# Nanobody substitutions against an ASCH domain-containing protein

Target, a bacterial ASCH domain-containing protein: MTDIAERWWQALRRDRPDLALPEQYDLWYFGDSEDLARELLELVLAGTKTATAGLVWGADEAGTPKPGGYSLITDFDGTPRCVLQTMEVRVLPFDRVDAAFAHDEGEDDRSLASWREAHWSYFGRRCAELGREPTLDMPVFCERFRLVYPQPRG

Starting nanobody, numbered sequentially along its chain: QVKLQESGGGLVQPGESLTLSCAVSVRLSSFASVGWYRQAPGKQREMVASITNSGRTNYLDSVKGRFTVSRDNTKNTVKLQMNSLKPEDTAIYYCNAAQNTRYFTEDYWGQGTQVTVSS

Here is the predicted structure of the unmutated complex.
């Protein structure tokens, strides 16, 4: 946890006590590159992206998403940008993620077909890091969230 | 699998230069931060130099002005140029690459390369 993130969090807690933010939060960025992190964050800030997915393989036990938990989202370089609250978590095989979830992810044309193509590639890159091959039944965290701060633009 | 392999270490005289290189087996741009740590016998491992994907650098105070970290995303390499070496720089130098995603935080380490500066 970076010193910059902790100072930012505590400042927000002081400045916005109405948000009732807890002491504990998860600190992370979207995606696996600077460009992807920026793109996905902009979709969240616009109110278009309200869900995120991740490969269960290689996940930290402490990093398992929990409903009600708070996240401080950074850009790829670690600068704080927004606060999310996790609302729902499911674990599904990759080929069982449905069109409603793909729509809530808010990416590309929001279709299931586009979601499958992009996430096969994205999870494939993580699989390569783990020394594994992607499979249609690889387990996926399907997480829905709300934007807590700043207020959504759209 | 993510693998990091250092090269370029060796035995040198005070005031001489070395270039360390680290080859990374996956695309380097997937790491928010890469860099170099060192560990002398009986001491804790310490950060020497780091560089973010955007090119922002950070250095240990005792090496500022003497060491330069760089990254080449096309070649998937991280380099440490070490000038004006001192006996105090003697250590095993480790390449590091870091991720901090929703579901995992990873620090990947190389095996280390020995740098010895004669006293």
């Amino acid at each position: 946890m970076t010193d910059i993130a902790e100072r930012w969090w505590q400042a927000l807690r002081r400045d916005r006590p109405d948000l009732a933010l807890p002491e504990q939060y998860d600190l992370w960025y979207f995606g696996d590159s600077e460009d992807l992190a920026r793109e996905l964050l902009e979709l969240v800030l616009a109110g278009t992206k309200t869900a995120t997915a991740g490969l269960v393989w290689g996940a930290d036990e402490a990093g398992t998403p929990k409903p009600g938990g708070y996240s401080l989202i950074t850009d790829f370089d670690g600068t704080p940008r927004c606060v999310l609250q996790t609302m729902e978590v499911r674990v599904l095989p990759f080929d069982r993620v449905d069109a409603a979830f793909a729509h809530d992810e808010g990416e590309d044309d929001r279709s299931l077909a586009s979601w499958r193509e992009a996430h096969w590639s994205y999870f494939g890159r993580r699989c390569a890091e783990l020394g594994r091959e992607p499979t249609l039944d690889m387990p996926v965290f399907c997480e829905r969230f709300r934007l807590v701060y700043p207020q959504p633009r759209g | 699998q993510v693998k990091l392999q250092e090269s370029g270490g060796g035995l040198v005289q005070p005031g001489e230069s070395l270039t360390l290189s680290c080859a990374v087996s996956v695309r380097l741009s997937s790491f928010a931060s890469v860099g170099w740590y060192r560990q002398a016998p009986g001491k804790q491992r310490e950060m020497v130099a780091s560089i973010t994907n955007s090119g922002r650098t950070n250095y240990l105070d005792s090496v500022k002005g003497r060491f330069t970290v760089s990254r080449d995303n096309t070649k998937n390499t991280v380099k440490l140029q070490m000038n004006s070496l001192k006996p105090e720089d003697t250590a095993i130098y480790y390449c590091n690459a870091a991720q901090n995603t929703r579901y995992f935080t990873e620090d990947y380490w190389g095996q280390g390369t020995q740098v010895t500066v004669s006293s």

Every structure and outcome here is a computed prediction, not a lab measurement.

## CDR1 and the other binding loops

Step 1. With Ser30Arg+Asn53Phe installed, the nanobody is predicted to be a better binder than the starting design. Binder Arg30 turns a hydrogen bond with target Glu129 into a salt bridge. Binder Phe53 trades a hydrogen bond to target Glu34 for packing, stays against Phe76, and bonds to Asp77 through its backbone. Either the charge pairing or the larger nonpolar surface could account for the gain. Both substitutions carry forward.

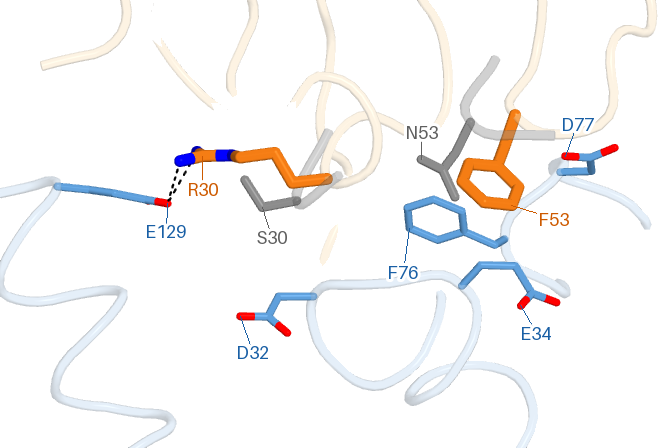
Asn53Phe and Ser30Arg near target Glu34, Phe76, Asp77 and Glu129, with old side chains gray, new ones orange and target residues blue. Here and below, any dashes link polar atoms that lie close in one sampled model; only those that persist from model to model count as bonds in the text.

Step 2. Arg30Lys+Tyr103Gly weakens predicted binding. Binder Tyr103 lies against target Ala53, Gly54, Pro65 and Phe141 and hydrogen-bonds to Glu143, whereas glycine offers only a backbone bond to Gly63. The binder shifts, and its Lys30 rests on target Asp77 with no bridge to Glu129. The lost side chain at 103 is a plausible cost, though the two effects cannot be separated. Neither substitution is kept.

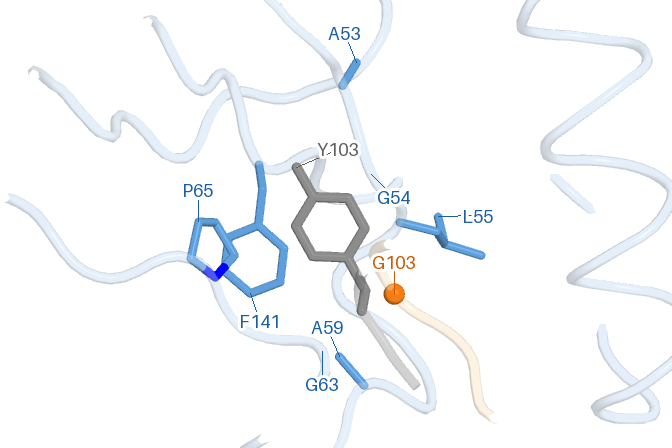
Tyr103Gly beside target Ala53, Gly54, Gly63, Pro65 and Phe141.

Step 3. After Ser29Ala+Asn100Asp, the binder is expected to hold the target more loosely than the best design so far does. Binder Asn100 hydrogen-bonds to target Tyr29 and the Leu27 backbone, but aspartate only grazes that strand, perhaps because its side chain cannot donate a hydrogen bond. Binder position 29 makes little contact in either form. The nanobody also moves, breaking its Arg30 bridge to target Glu129. The pair is dropped.

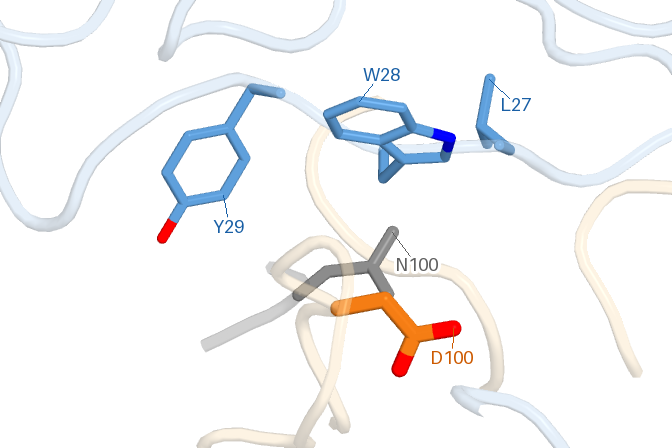
Asn100Asp beside target Leu27, Trp28 and Tyr29.

## CDR2 and the surrounding contacts

Step 4. With Arg56Pro+Tyr108Asp, the modelled binder holds the target far less firmly. Binder Arg56 donates a hydrogen bond to the backbone of target Asp77, which proline cannot do. Binder Tyr108 only brushes target Glu129, and aspartate finds no lasting partner. The binder changes position and again loses the Glu129 salt bridge. Proline may distort CDR2, or the added negative charge may suit this acidic surface poorly. Both are discarded.

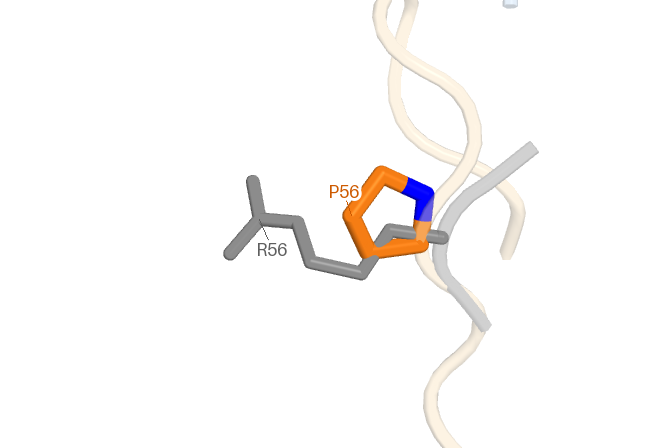
Arg56Pro, with the old binder laid onto the new pose and no target residue close enough to draw.

Step 5. Ser54Gln is predicted to benefit binding relative to the best design so far. Binder Ser54 hydrogen-bonds to target Asp77, while the longer glutamine bonds to Glu6 and lies against Glu6 and Tyr25. The binder resettles: its Arg30 leaves target Glu129 for Phe76 and Asp77, and its Ser29 bonds to the Asp77 backbone. Similar movements accompany earlier losses, so the glutamine's own contacts probably make the difference. Gln54 carries forward.

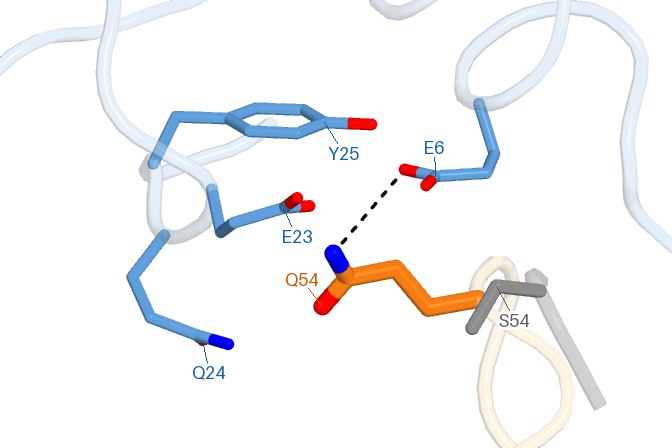
Ser54Gln near target Glu6, Glu23, Gln24 and Tyr25, with the old binder laid onto the new pose.

Step 6. The Phe53Leu variant is computed to bind far less strongly than the best design so far. In the new arrangement, binder Phe53 covers target Asp3, Ala5, Tyr25 and Leu27. Leucine reaches only Asp3 and Leu27, and binder Gln54 loses its hydrogen bond to target Glu6. Hydrophobicity alone seems insufficient, and the patch appears to need the broad aromatic ring. Phe53 stays.

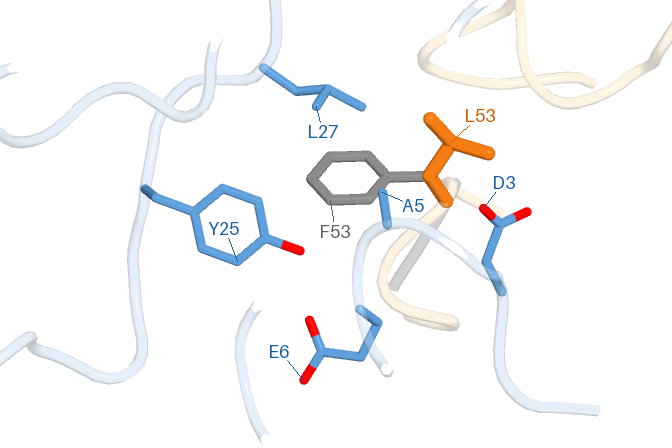
Phe53Leu among target Asp3, Ala5, Glu6, Tyr25 and Leu27.

Step 7. With Arg30Ser installed, the nanobody is predicted to be a much poorer binder. Restoring the original serine exchanges packing against target Phe76 and Asp77 for a hydrogen bond to the Asp77 backbone. This isolates the value of binder Arg30 in the current arrangement. It forms no salt bridge here, so its long side chain may matter mainly for the surface it covers. Arg30 stays.

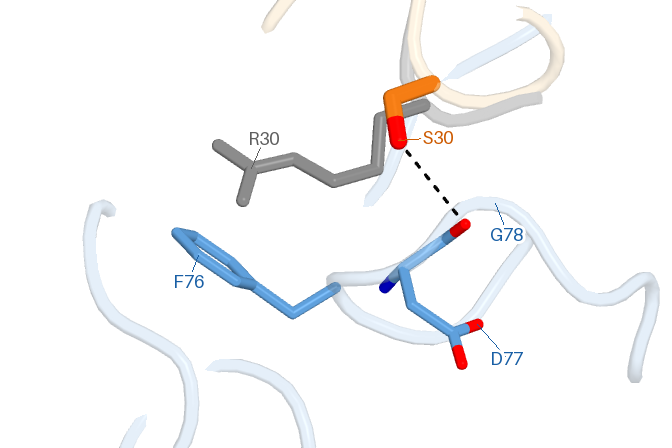
Arg30Ser beside target Phe76, Asp77 and Gly78.

Step 8. Gln54Phe+Phe104His greatly weakens predicted binding. Binder Phe54 still touches target Glu6, but cannot hydrogen-bond to it and no longer meets Tyr25. Binder His104 lies against target Arg126 as phenylalanine does. The visible loss is at 54, where a nonpolar ring now faces a carboxylate, although histidine may share the cost. Neither is kept.

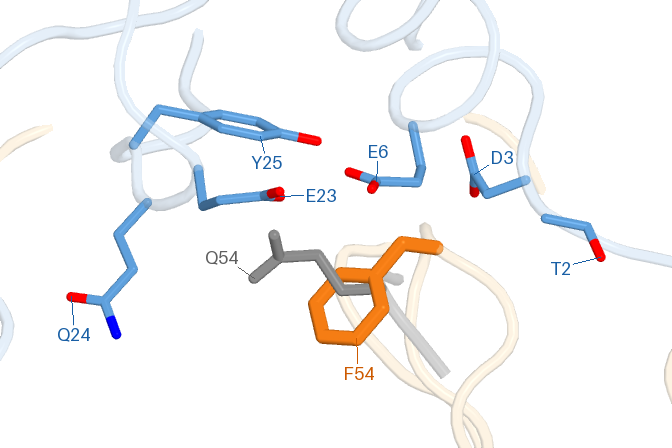
Gln54Phe near target Asp3, Glu6, Gln24 and Tyr25.

## CDR1 alongside CDR2 and CDR3

Step 9. After Ser29Arg+Tyr103Ile, the binder is expected to hold the target much more loosely than the best design so far does. Binder Arg29 adds a salt bridge to target Asp77, but neighboring Arg30 comes off target Phe76. Binder Ile103 lacks the tyrosine's hydrogen bonds to target Asp60 and Glu143, and sits against Gly54, Tyr122 and Phe123. Binder Arg102 also loses its bond to target Thr86. These losses may outweigh the new salt bridge, and the pair is dropped.

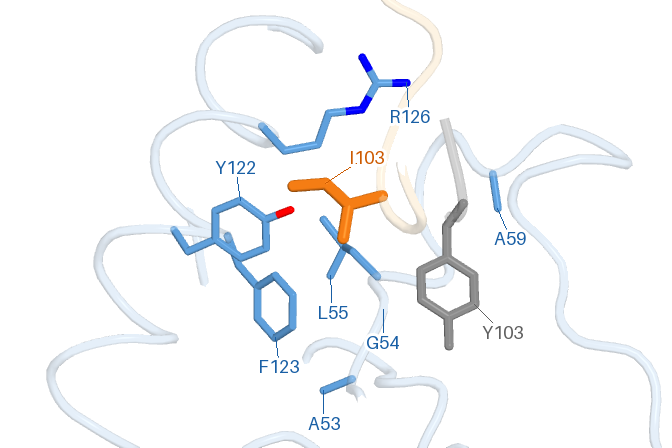
Tyr103Ile beside target Gly54, Tyr122, Phe123 and Arg126.

Step 10. With Arg27Thr+Phe53Thr, the modelled binder holds the target far less firmly. Binder position 27 gives up a salt bridge to target Asp77, and binder Ser29 loses its bond to the same residue. At 53, the small threonine misses target Ala5 and Tyr25, just as leucine does. That fits a need for the ring, though both loops lose contacts at once. Both substitutions are discarded.

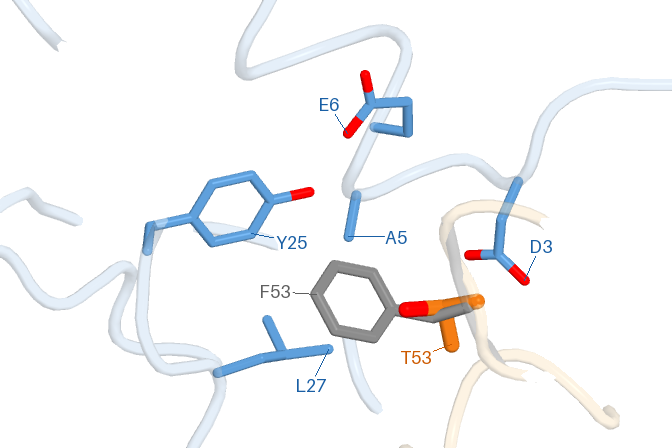
Phe53Thr among target Asp3, Ala5, Glu6, Tyr25 and Leu27.

Step 11. Arg30Met+Asn100Leu is predicted to be strongly detrimental to binding. Binder Met30 preserves the packing against target Phe76 and Asp77, while binder Leu100 loses the hydrogen bond to the target Leu27 backbone and hardly meets that strand. These modest changes do not fully explain so large a drop. Removing a positive charge near target Asp77 may contribute. Neither is kept.

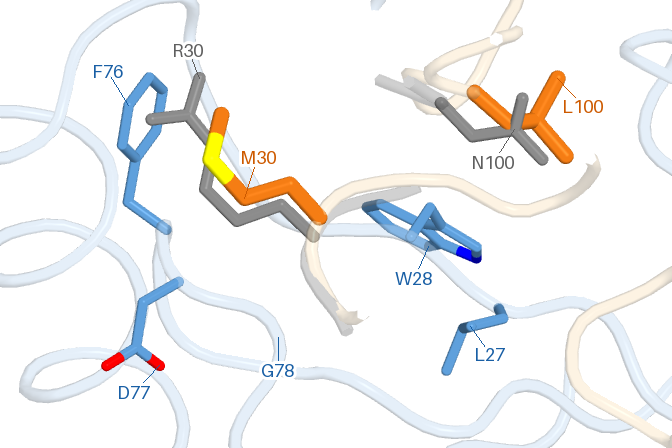
Arg30Met and Asn100Leu near target Leu27, Trp28, Phe76 and Asp77.

## CDR3 and the target loop around Asp60

Step 12. The Asn100Arg+Tyr103Asn variant is computed to bind more strongly than the best design so far. Binder Arg100 leaves target Leu27 to form a salt bridge with Asp60 and rest on Ala62. Binder Asn103 gives up much of the tyrosine's packing and its bond to target Glu143, but keeps the Asp60 backbone bond and Phe141 contact, and adds a hydrogen bond to the Gly63 backbone. A close approach between binder Glu106 and target Glu129, both negative, also disappears. Better polar pairing with this loop probably explains the gain, which belongs to the pair. Both carry forward.

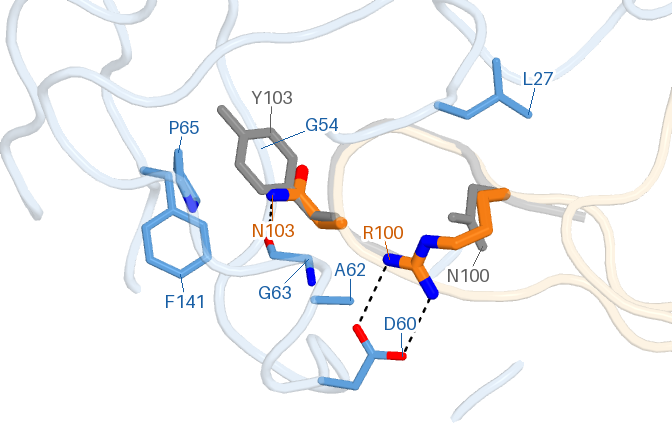
Tyr103Asn and Asn100Arg near target Leu27, Asp60, Ala62, Gly63 and Phe141.

Step 13. With Asn103Leu+Glu106Ser installed, the nanobody is predicted to be a poorer binder. Binder Leu103 gains packing against target Gly54 and Ala59 but loses the Gly63 hydrogen bond. Binder Ser106 drops the glutamate's bond to target Tyr29, and binder Arg100 slips off target Ala62. The extra nonpolar contact apparently does not repay these losses. The pair is dropped.

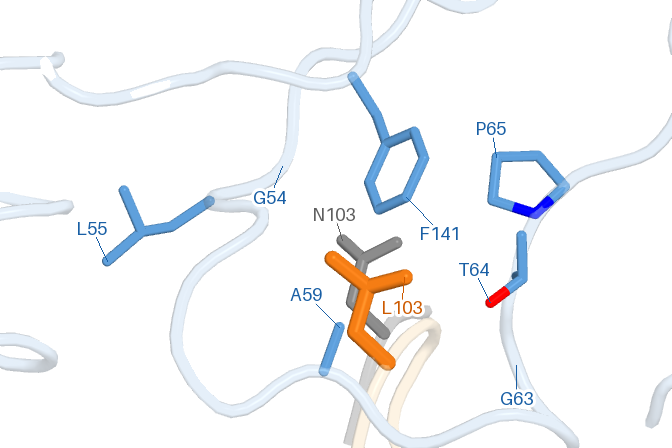
Asn103Leu beside target Gly54, Ala59, Gly63 and Phe141.

Step 14. Thr105Ser leaves predicted binding about unchanged. Either side chain only skims target Asp60, so the threonine's methyl group seems to contribute little. A salt bridge appears between binder Arg27 and target Asp77 without an evident net benefit. Thr105 stays.

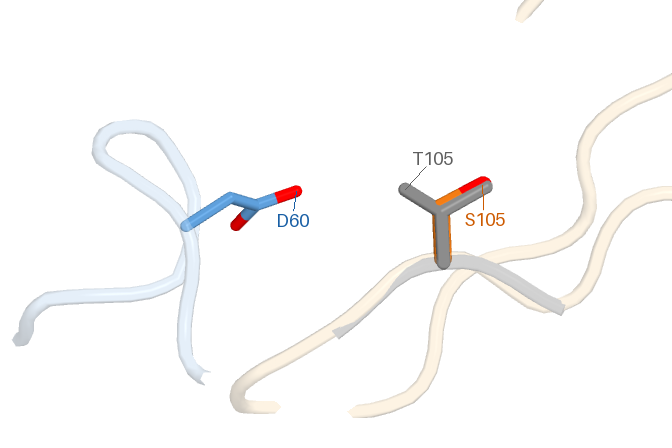
Thr105Ser beside target Asp60.

## The aromatic contacts of CDR2 and CDR3

Step 15. After Phe53Ser, the binder is expected to hold the target more loosely than the best design so far does. Serine touches only target Asp3, leaving Ala5, Tyr25 and Leu27. Binder Gln54 exchanges its bond to target Glu6 for one to the Tyr25 backbone. As the leucine variant also suggests, the ring may both fill the patch and help position its neighbor. Phe53 stays.

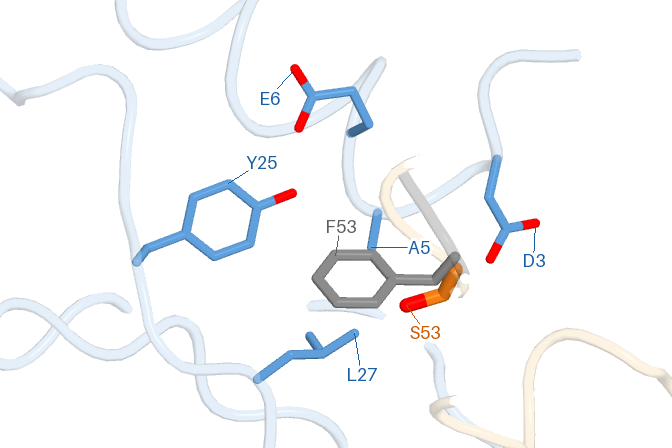
Phe53Ser among target Asp3, Ala5, Glu6, Tyr25 and Leu27.

Step 16. With Thr101Ile, the modelled binder holds the target less firmly. Both residues lie against target Tyr29, so the local contact does not explain the drop. Elsewhere, binder Asn103 loses its bond to target Gly63, and binder Glu106 again nears target Glu129. The bulkier side chain may nudge CDR3 out of place. Thr101 stays.

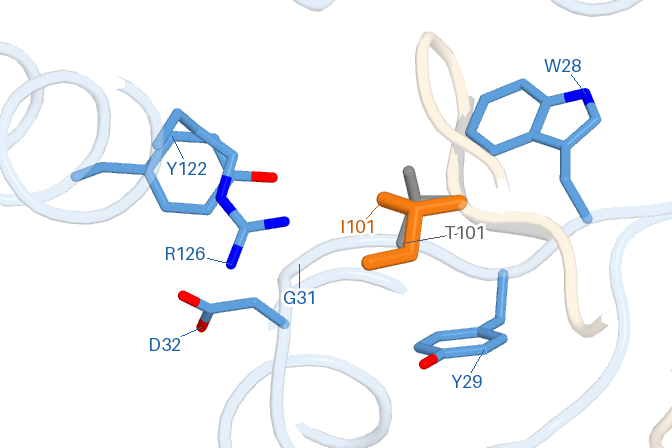
Thr101Ile near target Trp28, Tyr29, Tyr122 and Arg126.

Step 17. Phe53Lys+Gln99Tyr is predicted to be strongly detrimental to binding. The variant cannot be placed reliably on the target, so its contacts are unknown. It removes both the binder's Phe53 ring and its Gln99, which lies against target Tyr29 and hydrogen-bonds to the Phe76 backbone. Either loss could matter, and neither substitution is kept.

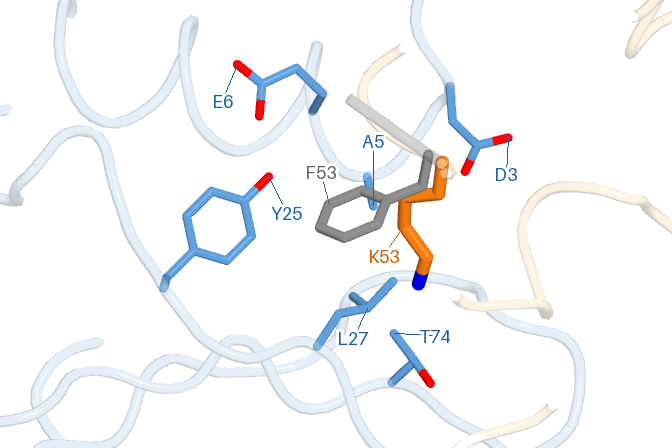
Phe53Lys near target Asp3, Ala5, Tyr25 and Leu27, with the variant laid onto the earlier design's pose.

Step 18. The Arg27Ile+Phe104Pro variant is computed to bind less strongly than the best design so far. Binder Ile27 loses the arginine's hydrogen bond to target Thr79. Binder Pro104 still meets target Arg126 and adds a backbone bond to it. However, the nanobody moves, taking its Ser29 and Arg30 off the target's Phe76–Asp77 loop. A lost CDR1 anchor or a stiffer CDR3 could be responsible. The pair is dropped.

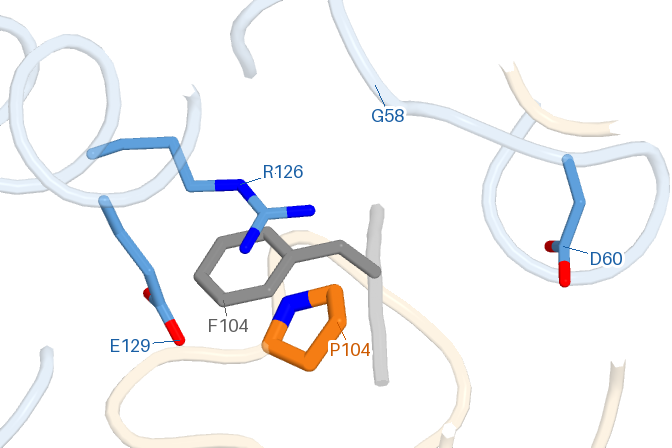
Phe104Pro near target Gly58, Asp60, Arg126 and Glu129.

## The whole interface

The best design overall comes from step 12 and carries Ser30Arg+Asn53Phe+Ser54Gln+Asn100Arg+Tyr103Asn. It is predicted to bind far better than the starting nanobody, and its interface is modelled with confidence.

Final design: QVKLQESGGGLVQPGESLTLSCAVSVRLSRFASVGWYRQAPGKQREMVASITFQGRTNYLDSVKGRFTVSRDNTKNTVKLQMNSLKPEDTAIYYCNAAQRTRNFTEDYWGQGTQVTVSS

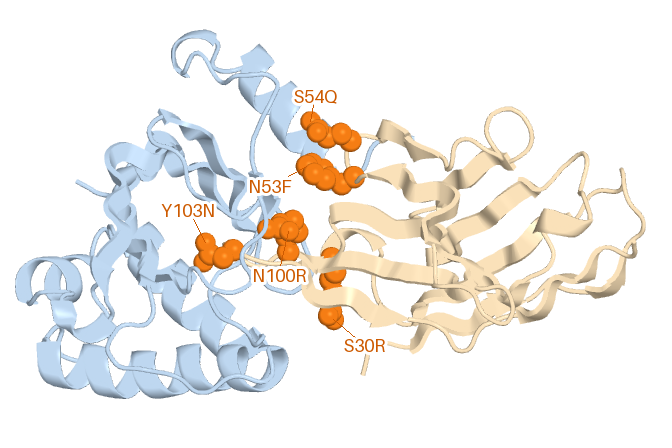
The whole final complex, with the target pale blue, the binder pale orange and the side chains that differ from the start as orange spheres.

In CDR2, the predictions favor phenylalanine at binder position 53, spanning target Asp3, Ala5, Tyr25 and Leu27, next to a glutamine at 54 that hydrogen-bonds to target Glu6. In CDR1, they favor a long, positive arginine at 30 against target Phe76 and Asp77. Single substitutions support each of these choices.

In CDR3, they favor arginine at 100 facing target Asp60, together with a side chain at 103 that can hydrogen-bond, although this evidence comes only from paired substitutions. Threonine is preferred to isoleucine at 101, while 105 accepts threonine or serine. Binder Arg102 bridges target Asp26 and Glu143 in both the starting and final designs, but its importance is untested.

The predictions disfavor replacing the ring at binder position 53 or shortening 30 to serine. Less certainly, they disfavor nonpolar residues in place of the hydrogen-bonding ones at 54, 100 and 103, prolines at 56 and 104, and added aspartates facing this acidic target.